Biochemist: What surface does the antibody Fv cover on this target, a sequence from the NAD(+)-dependent DNA ligase LigA of Bacteroidota?

The target: MNKEELNRALVALIEKKQALHELSYDDARYDDVEEELHDLEDDFNDEYGPFLEEALEKVHNDLNSDTDVLLPTAYLPSSTGGKPSPKEGVWVDSEKYPGKEARITLVPNPTRIVLTVGKSVQQDLWTA

The starting Fv: VH: EVQLVESGGGLIQPGGSLRLSCAASGFHFQVYEDSWVRQAPGKGLEWVSVIALSNFTNYADSVKGRFTISRDNSKNTLYLQMSSLRAEDTAVYYCARFTENLREYWGQGTMVTVSS VL: DIQMTQSPFTLSASVGDRVTITCRASQSVDYFLNWYQQKPGKAPKLLIYAADNLESGVPSRFSGSESGTDFTLTISSLQPEDFATYYCQQDFFRTYTFGQGTKVEIK

A model of the two together, with the target as the first chain:
Amino acid sequence: MNKEELNRALVALIEKKQALHELSYDDARYDDVEEELHDLEDDFNDEYGPFLEEALEKVHNDLNSDTDVLLPTAYLPSSTGGKPSPKEGVWVDSEKYPGKEARITLVPNPTRIVLTVGKSVQQDLWTA
Amino acid sequence: EVQLVESGGGLIQPGGSLRLSCAASGFHFQVYEDSWVRQAPGKGLEWVSVIALSNFTNYADSVKGRFTISRDNSKNTLYLQMSSLRAEDTAVYYCARFTENLREYWGQGTMVTVSS
Amino acid sequence: DIQMTQSPFTLSASVGDRVTITCRASQSVDYFLNWYQQKPGKAPKLLIYAADNLESGVPSRFSGSESGTDFTLTISSLQPEDFATYYCQQDFFRTYTFGQGTKVEIK
Repeated sequence: MNKEELNRALVALIEKKQALHELSYDDARYDDVEEELHDLEDDFNDEYGPFLEEALEKVHNDLNSDTDVLLPTAYLPSSTGGKPSPKEGVWVDSEKYPGKEARITLVPNPTRIVLTVGKSVQQDLWTA
Repeated sequence: EVQLVESGGGLIQPGGSLRLSCAASGFHFQVYEDSWVRQAPGKGLEWVSVIALSNFTNYADSVKGRFTISRDNSKNTLYLQMSSLRAEDTAVYYCARFTENLREYWGQGTMVTVSS
Repeated sequence: DIQMTQSPFTLSASVGDRVTITCRASQSVDYFLNWYQQKPGKAPKLLIYAADNLESGVPSRFSGSESGTDFTLTISSLQPEDFATYYCQQDFFRTYTFGQGTKVEIK
């Protein structure tokens, strides 16, 4: 598994997702960009899924979370800037932060899994 | 067109049961969470329940043990099973959906009246 | 249980006025405070999430800010379509609590 290729693929996914977000539903390009995004997501999950799902399972276990482990593309942020936007990411339980908004995202530069709990917690839980 | 449509409201006696449905259509982004929110006539908004993508659920204290949120992804439908209904449950019930593009969508609401 | 206290309960204003609505949380909700607009007979509409992030399609005259447990919704120049009831809501604790609402009326 090539870490540089994984990171580039992750960046490309996030950029395509951002591009779709910026289009209105009545834009002539919308359906094409959406189809391209879904194809990229499928390819990403097929190529890197086994590796990243193992990492996500470990992170959910370390958090002692009862929530489901999802496909890697469910954890994508809205930007490549290395910090998740507020309220983005997969909602998880965390034994350390019970009853609070806790989310995890899969972010690039480098490829890693980040826990966010409000503005006070932003922590790399796993790095490729 | 993105749309949420609630149904299943009506008149019911205290102690009765109802199941509300929220049919979703036209969504292109992954759902982060779905919620039920209610509003008694002439009153403010009251959050009722949430279900997250990762299947976490929670409830307002006023409905815990009586209401159950669920969803059927194959039908794109959110449910609220209500039991042991009381007069104070009388409200318009809205469903709301928060998606990964950080937008929130609301249905039109369905009226539940609990009265003898 | 967390309480969200809005003020004022009712606010009278004219078109063009700067309008400020406040919401106080009974304990820290970090920045996880949302603002909603609701017109009579309509579903609520999210305006601002996470204290100061504008929902897509919301006019830039709406803004949010925070200081500790105090949160503010500002409408920089009130428009005729802005006469409505506004609610804050916290969603940091997973028992999402709304404030009582602030009705903005024509003066």

Structural biologist: It spans a helical face and a neighboring stretch of loops and strands, where lysines and acidic residues surround an exposed tryptophan. Every structure and binding effect we discuss is predicted by computation, not measured. Numbering runs sequentially along each chain. I call antibody residues heavy-chain or light-chain, and all others belong to the target. Each mutant is compared with the baseline, the best design so far.

Biochemist: What does light-chain F92→R do in CDR-L3?

Structural biologist: It makes a far poorer predicted binder. The phenylalanine lies against K100 and V117 while its backbone hydrogen-bonds to that of E101. Arginine gives these up and brings a positive charge close to K100. Repulsion and lost nonpolar contact probably both contribute.

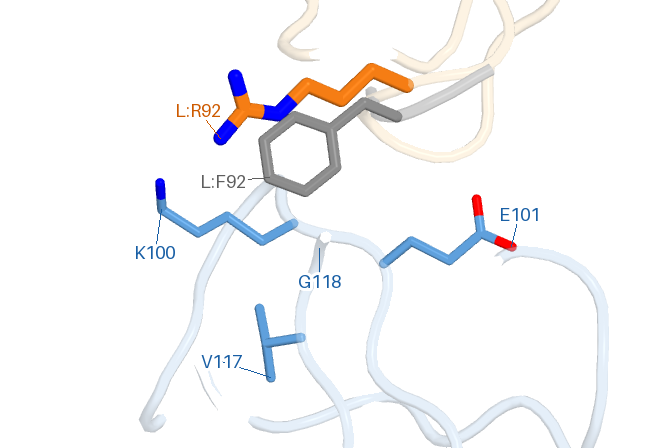
Light-chain F92→R near K100, E101 and V117, with the old side chain gray, the new one orange and target residues blue. The close-ups each come from a single predicted structure, whose polar contacts are dashed; the discussion ignores those that don't recur across predictions.

Biochemist: And heavy-chain Q30→F, in CDR-H1?

Structural biologist: That is a much poorer predicted binder. Glutamine rests on A74 and hydrogen-bonds to its backbone. Phenylalanine still touches A74 but has no polar group to make the bond, which suggests that bulk alone does not serve this site.

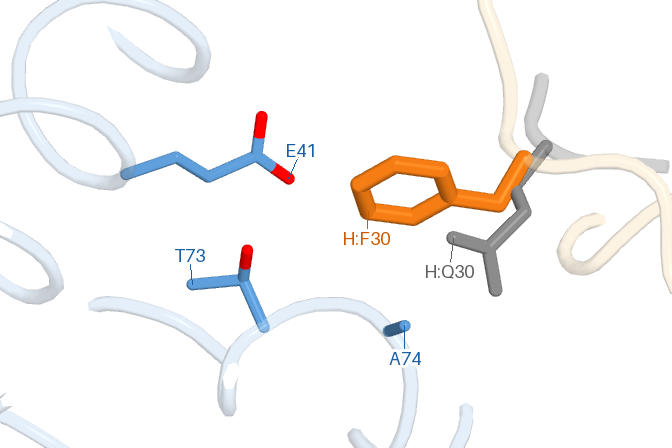
Heavy-chain Q30→F beside target E41, T73 and A74.

Biochemist: How does light-chain F92→Y fare?

Structural biologist: The mutant is a poorer predicted binder, though less severely so than with arginine. Tyrosine preserves the K100 contact and the backbone bond to E101, but loses V117. Since both replacements lose that valine, I infer that an unadorned, nonpolar ring fits best.

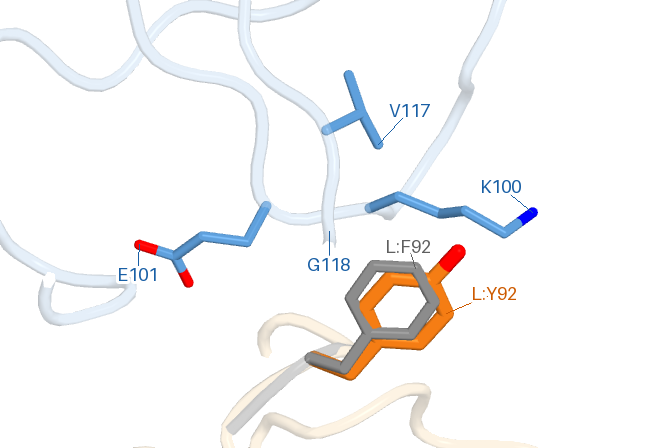
Light-chain F92→Y with target K100, E101 and V117.

Biochemist: What about heavy-chain S54→D, in CDR-H2?

Structural biologist: As a predicted binder, it is about level with the baseline. Serine touches T67 and hydrogen-bonds to the backbones of D68 and W91, whereas aspartate only grazes T67 and W91. Meanwhile, light-chain F92 and F93 gain contacts around E101 and G99, which may compensate. The starting design remains the baseline.

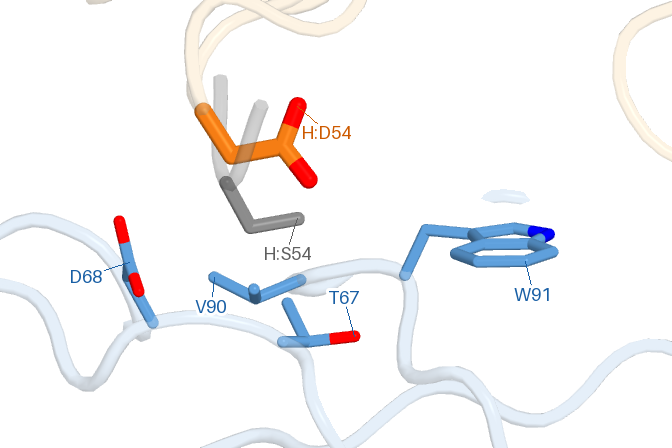
Heavy-chain S54→D among target T67, D68 and W91.

Biochemist: What happens with heavy-chain Y32→D, in CDR-H1?

Structural biologist: A far poorer predicted binder results. Tyrosine lies across E88 and G89 and hydrogen-bonds to the G89 backbone. The short aspartate reaches neither and only brushes K87. Glycine has no side chain to shield the backbone, so this spot likely suits a broad ring with a polar tip.

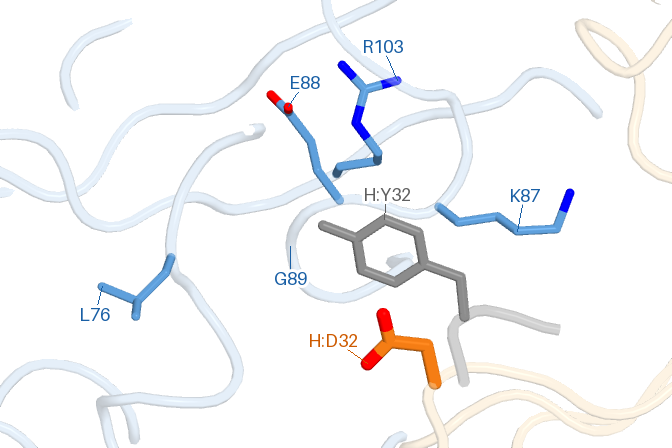
Heavy-chain Y32→D near target K87, E88 and G89.

Biochemist: And heavy-chain E100→T, in CDR-H3?

Structural biologist: It is a much poorer predicted binder. Glutamate sits against K17 on the helical face and forms a salt bridge with it. Threonine is shorter and neutral, and hardly reaches the lysine. The missing charge pair is the likeliest cause, although some contacts in the other heavy-chain loops also disappear.

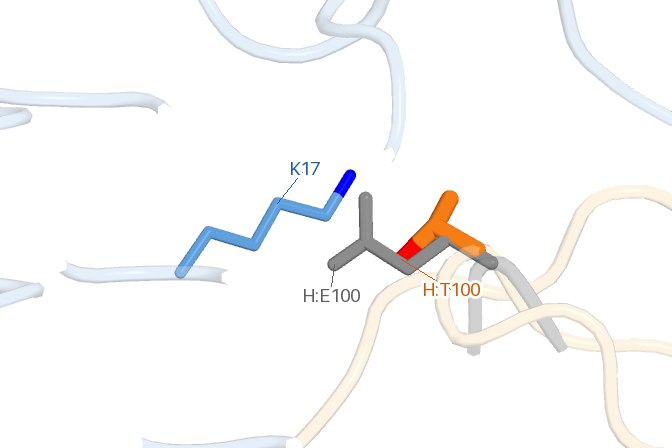
Heavy-chain E100→T opposite target K17.

Biochemist: Where does light-chain D91→I, in CDR-L3, come out?

Structural biologist: Far behind the baseline as a predicted binder. Aspartate makes a salt bridge with K87, which isoleucine exchanges for nonpolar contact with P86 and K87. Apparently, touching the lysine is no substitute for balancing its charge.

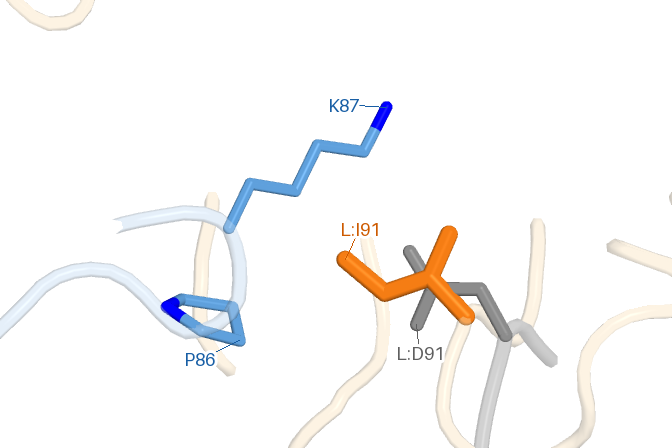
Heavy-set side chain aside, light-chain D91→I is shown beside target P86 and K87.

Biochemist: What does heavy-chain S54→V give?

Structural biologist: A far poorer predicted binder. The complex cannot be modelled reliably, so there are no new contacts to set against serine's. Aspartate sheds serine's hydrogen bonds at little cost, so their loss alone is an unlikely explanation. Valine's branched, nonpolar shape may sit badly in this loop, but that is conjecture.

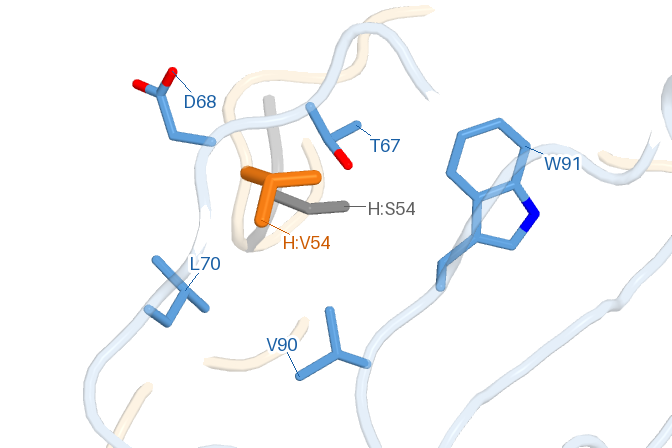
Heavy-chain S54→V with target T67, D68 and W91.

Biochemist: How about heavy-chain N101→I, in CDR-H3?

Structural biologist: This one is a poorer predicted binder. Asparagine makes only glancing contact with H21, while isoleucine leans on L20 and hydrogen-bonds to H21 through its backbone. Those local gains don't explain the result. The cost may lie in CDR-H1, where heavy-chain H28 loses its Y25 contact and E34 hydrogen bond, and heavy-chain Q30 loses its bond to A74.

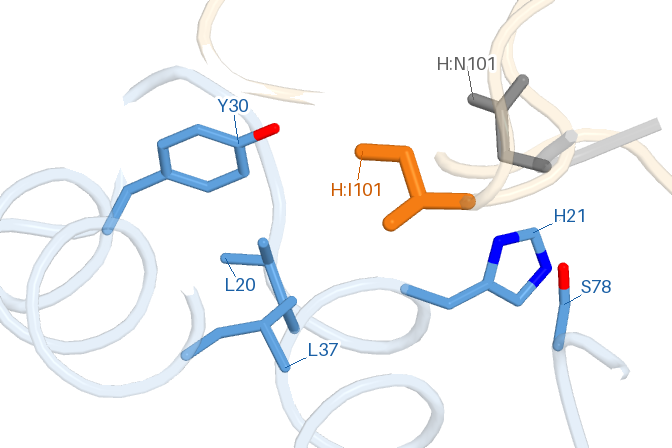
Heavy-chain N101→I near target L20 and H21.

Biochemist: And light-chain F93→E, in CDR-L3?

Structural biologist: The predicted binder is much poorer. Phenylalanine rests against K100, and glutamate finds no lasting partner on the target, even with that lysine nearby. A lysine offers a hydrocarbon stem as well as a charged tip, and this position probably depends on the stem.

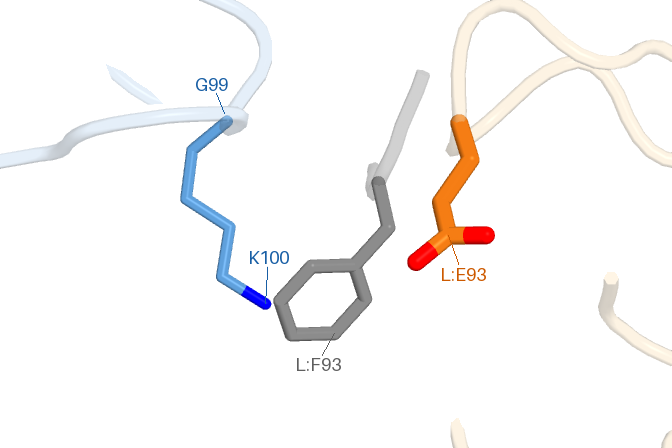
Light-chain F93→E beside target G99 and K100.

Biochemist: What comes of light-chain D30→L, in CDR-L1?

Structural biologist: It yields a far poorer predicted binder. Aspartate nestles against G118 and K119 and hydrogen-bonds to the K119 backbone. Leucine's side chain cannot make such a bond, which may be the reason, but the mutant's placement on the target is too uncertain to tell.

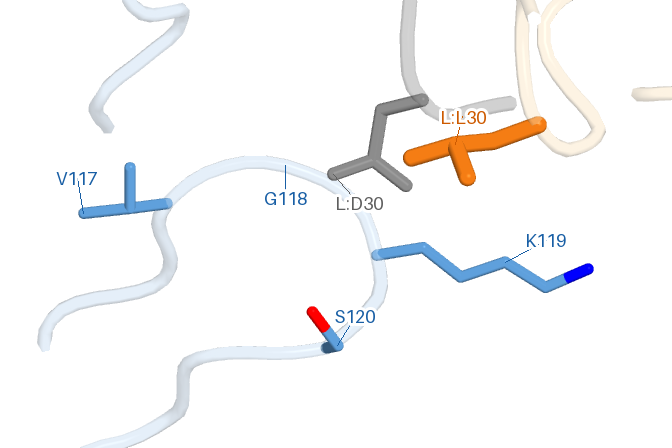
Light-chain D30→L at target G118, K119 and S120.

Biochemist: What about light-chain F32→E, in the same loop?

Structural biologist: That is a better predicted binder, and it becomes the baseline. Phenylalanine touches K87 and G118, and glutamate retains just G118. Around it, light-chain D30 adds a backbone-to-backbone hydrogen bond with K119 and a contact with S120, while light-chain Y49 meets K87. Glutamate shows no salt bridge here, so I suspect that removing the ring lets its neighbors settle closer.

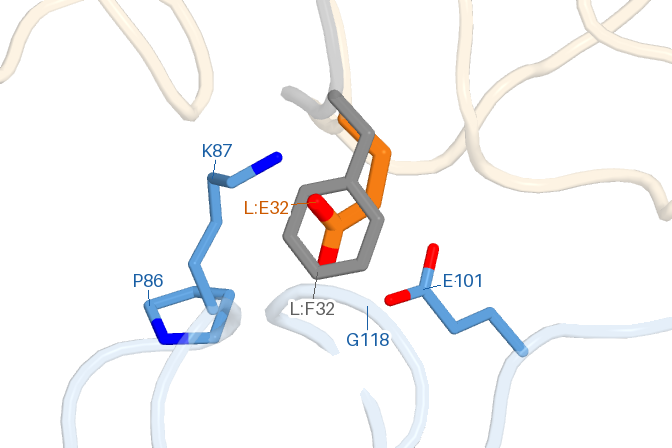
Light-chain F32→E with target K87, E101 and G118.

Biochemist: On that baseline, what does heavy-chain N101→P do?

Structural biologist: It is neither a better nor a poorer predicted binder to any clear degree, and is not kept. Asparagine now touches H21, as does proline. Elsewhere, heavy-chain E33 gains a salt bridge with K87 and heavy-chain Y32 loses its bond to G89, changes that may offset each other. Asparagine's amide seems dispensable, although isoleucine shows that the choice is not free.

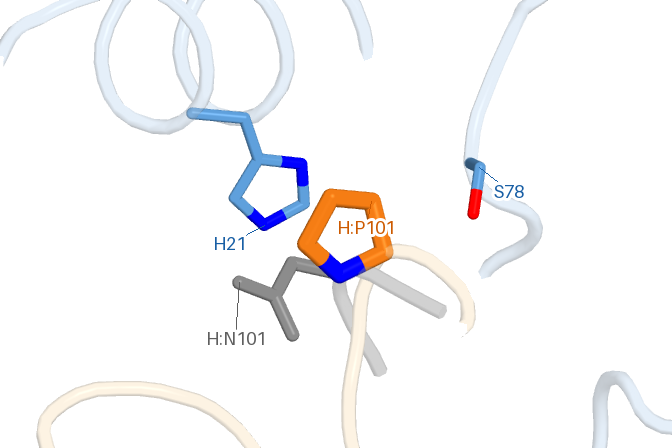
Heavy-chain N101→P near target H21 and S78.

Biochemist: How does heavy-chain E33→R, in CDR-H1, compare?

Structural biologist: It gives a better predicted binder and is carried forward along with light-chain F32→E. The glutamate bridges to R103 but also sits close to the like-charged E101. Arginine forms a salt bridge with E101 and touches W91, while light-chain E32 takes over the pairing with R103. Each of these target charges now has a partner, which plausibly accounts for the gain. The mutation is seen only with light-chain E32 present, so it may depend on it.

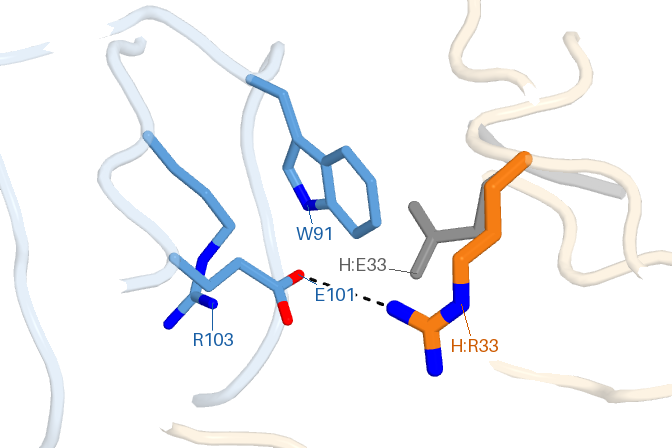
Heavy-chain E33→R among target W91, E101 and R103.

Biochemist: And heavy-chain S54→N?

Structural biologist: It is a comparable predicted binder, so serine stays. Asparagine keeps the hydrogen bond to the W91 backbone, trades the D68 backbone bond for one to T67, and touches T67, D68 and L70. The extra contact brings no clear benefit. Taken with aspartate and valine, this suggests that a compact polar side chain matters more than its exact partners.

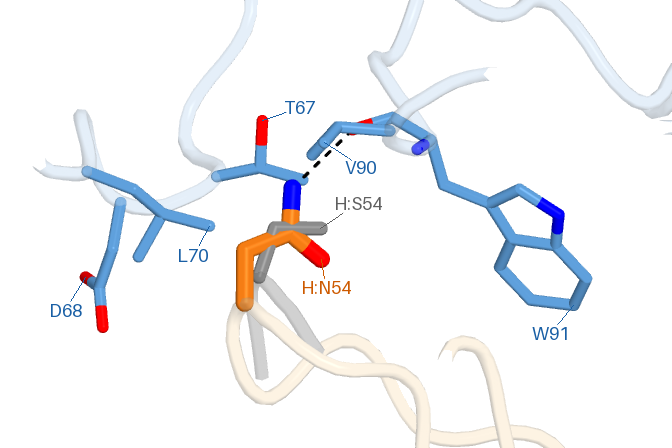
Heavy-chain S54→N with target T67, D68, L70 and W91.

Biochemist: What is the effect of heavy-chain F56→N, in CDR-H2?

Structural biologist: The mutant is a better predicted binder and takes over as the baseline. In the previous baseline, phenylalanine contacts only W91. Asparagine holds on to that contact and adds hydrogen bonds to T67 and D93. An amide can both donate and accept hydrogen bonds, so it likely suits the tryptophan's polar surroundings better than a ring does.

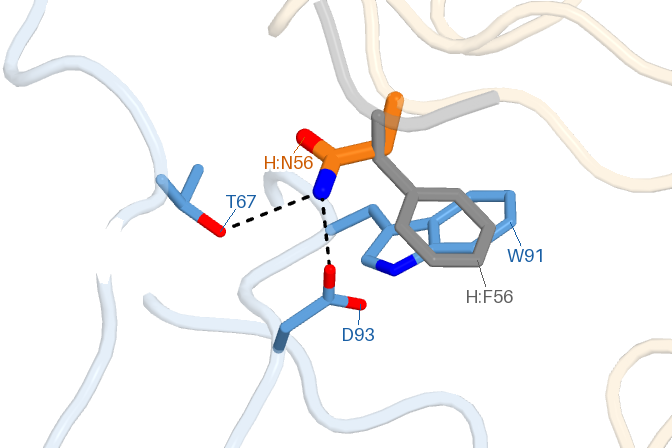
Heavy-chain F56→N beside target T67, W91 and D93.

Biochemist: And heavy-chain Q30→R?

Structural biologist: It makes much the same predicted binder, and glutamine is retained. Arginine still touches A74, swaps the A74 backbone bond for one to the T73 backbone, and forms a salt bridge with E41. It also approaches the positive K17, which may cancel the benefit. Unlike phenylalanine, both glutamine and arginine can donate a hydrogen bond to this stretch of backbone.

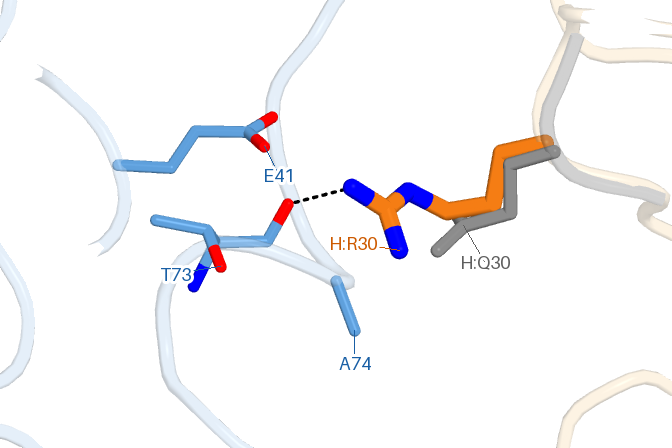
Heavy-chain Q30→R near target E41, T73 and A74.

Biochemist: Which design is best overall?

Structural biologist: The one combining light-chain F32→E with heavy-chain E33→R/F56→N. It is a far better predicted binder than the start, and its interface is modelled with confidence.

Its sequences: VH: EVQLVESGGGLIQPGGSLRLSCAASGFHFQVYRDSWVRQAPGKGLEWVSVIALSNNTNYADSVKGRFTISRDNSKNTLYLQMSSLRAEDTAVYYCARFTENLREYWGQGTMVTVSS VL: DIQMTQSPFTLSASVGDRVTITCRASQSVDYELNWYQQKPGKAPKLLIYAADNLESGVPSRFSGSESGTDFTLTISSLQPEDFATYYCQQDFFRTYTFGQGTKVEIK

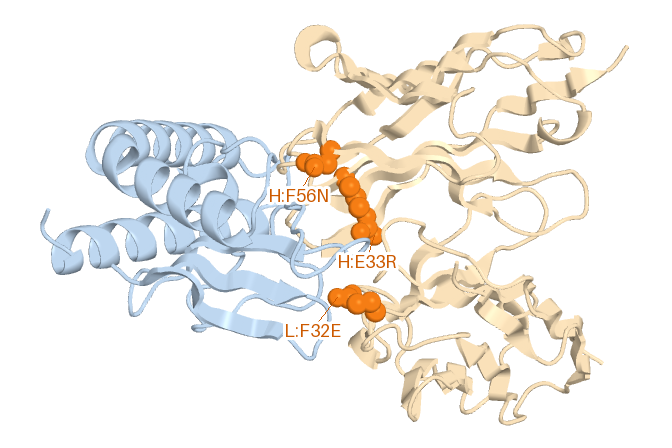
The whole final complex, with the target pale blue, the binder pale orange and the side chains that differ from the start as orange spheres.

Biochemist: So what does this target want from a binder?

Structural biologist: The predictions favor charges matched site by site: acids at heavy-chain 100 for K17, light-chain 91 for K87 and light-chain 32 for R103, with arginine at heavy-chain 33 for E101. They favor phenylalanines at light-chain 92 and 93 along K100, and tyrosine at heavy-chain 32 over E88 and G89.

Exposed target backbone calls for polar partners, namely aspartate at light-chain 30 and glutamine or arginine at heavy-chain 30. Beside W91, asparagine is preferred at heavy-chain 56 and a compact polar residue at heavy-chain 54. The predictions argue against replacing these polar residues with hydrophobic ones, stripping the acids that face K17 and K87, or putting either charge in place of the rings along K100.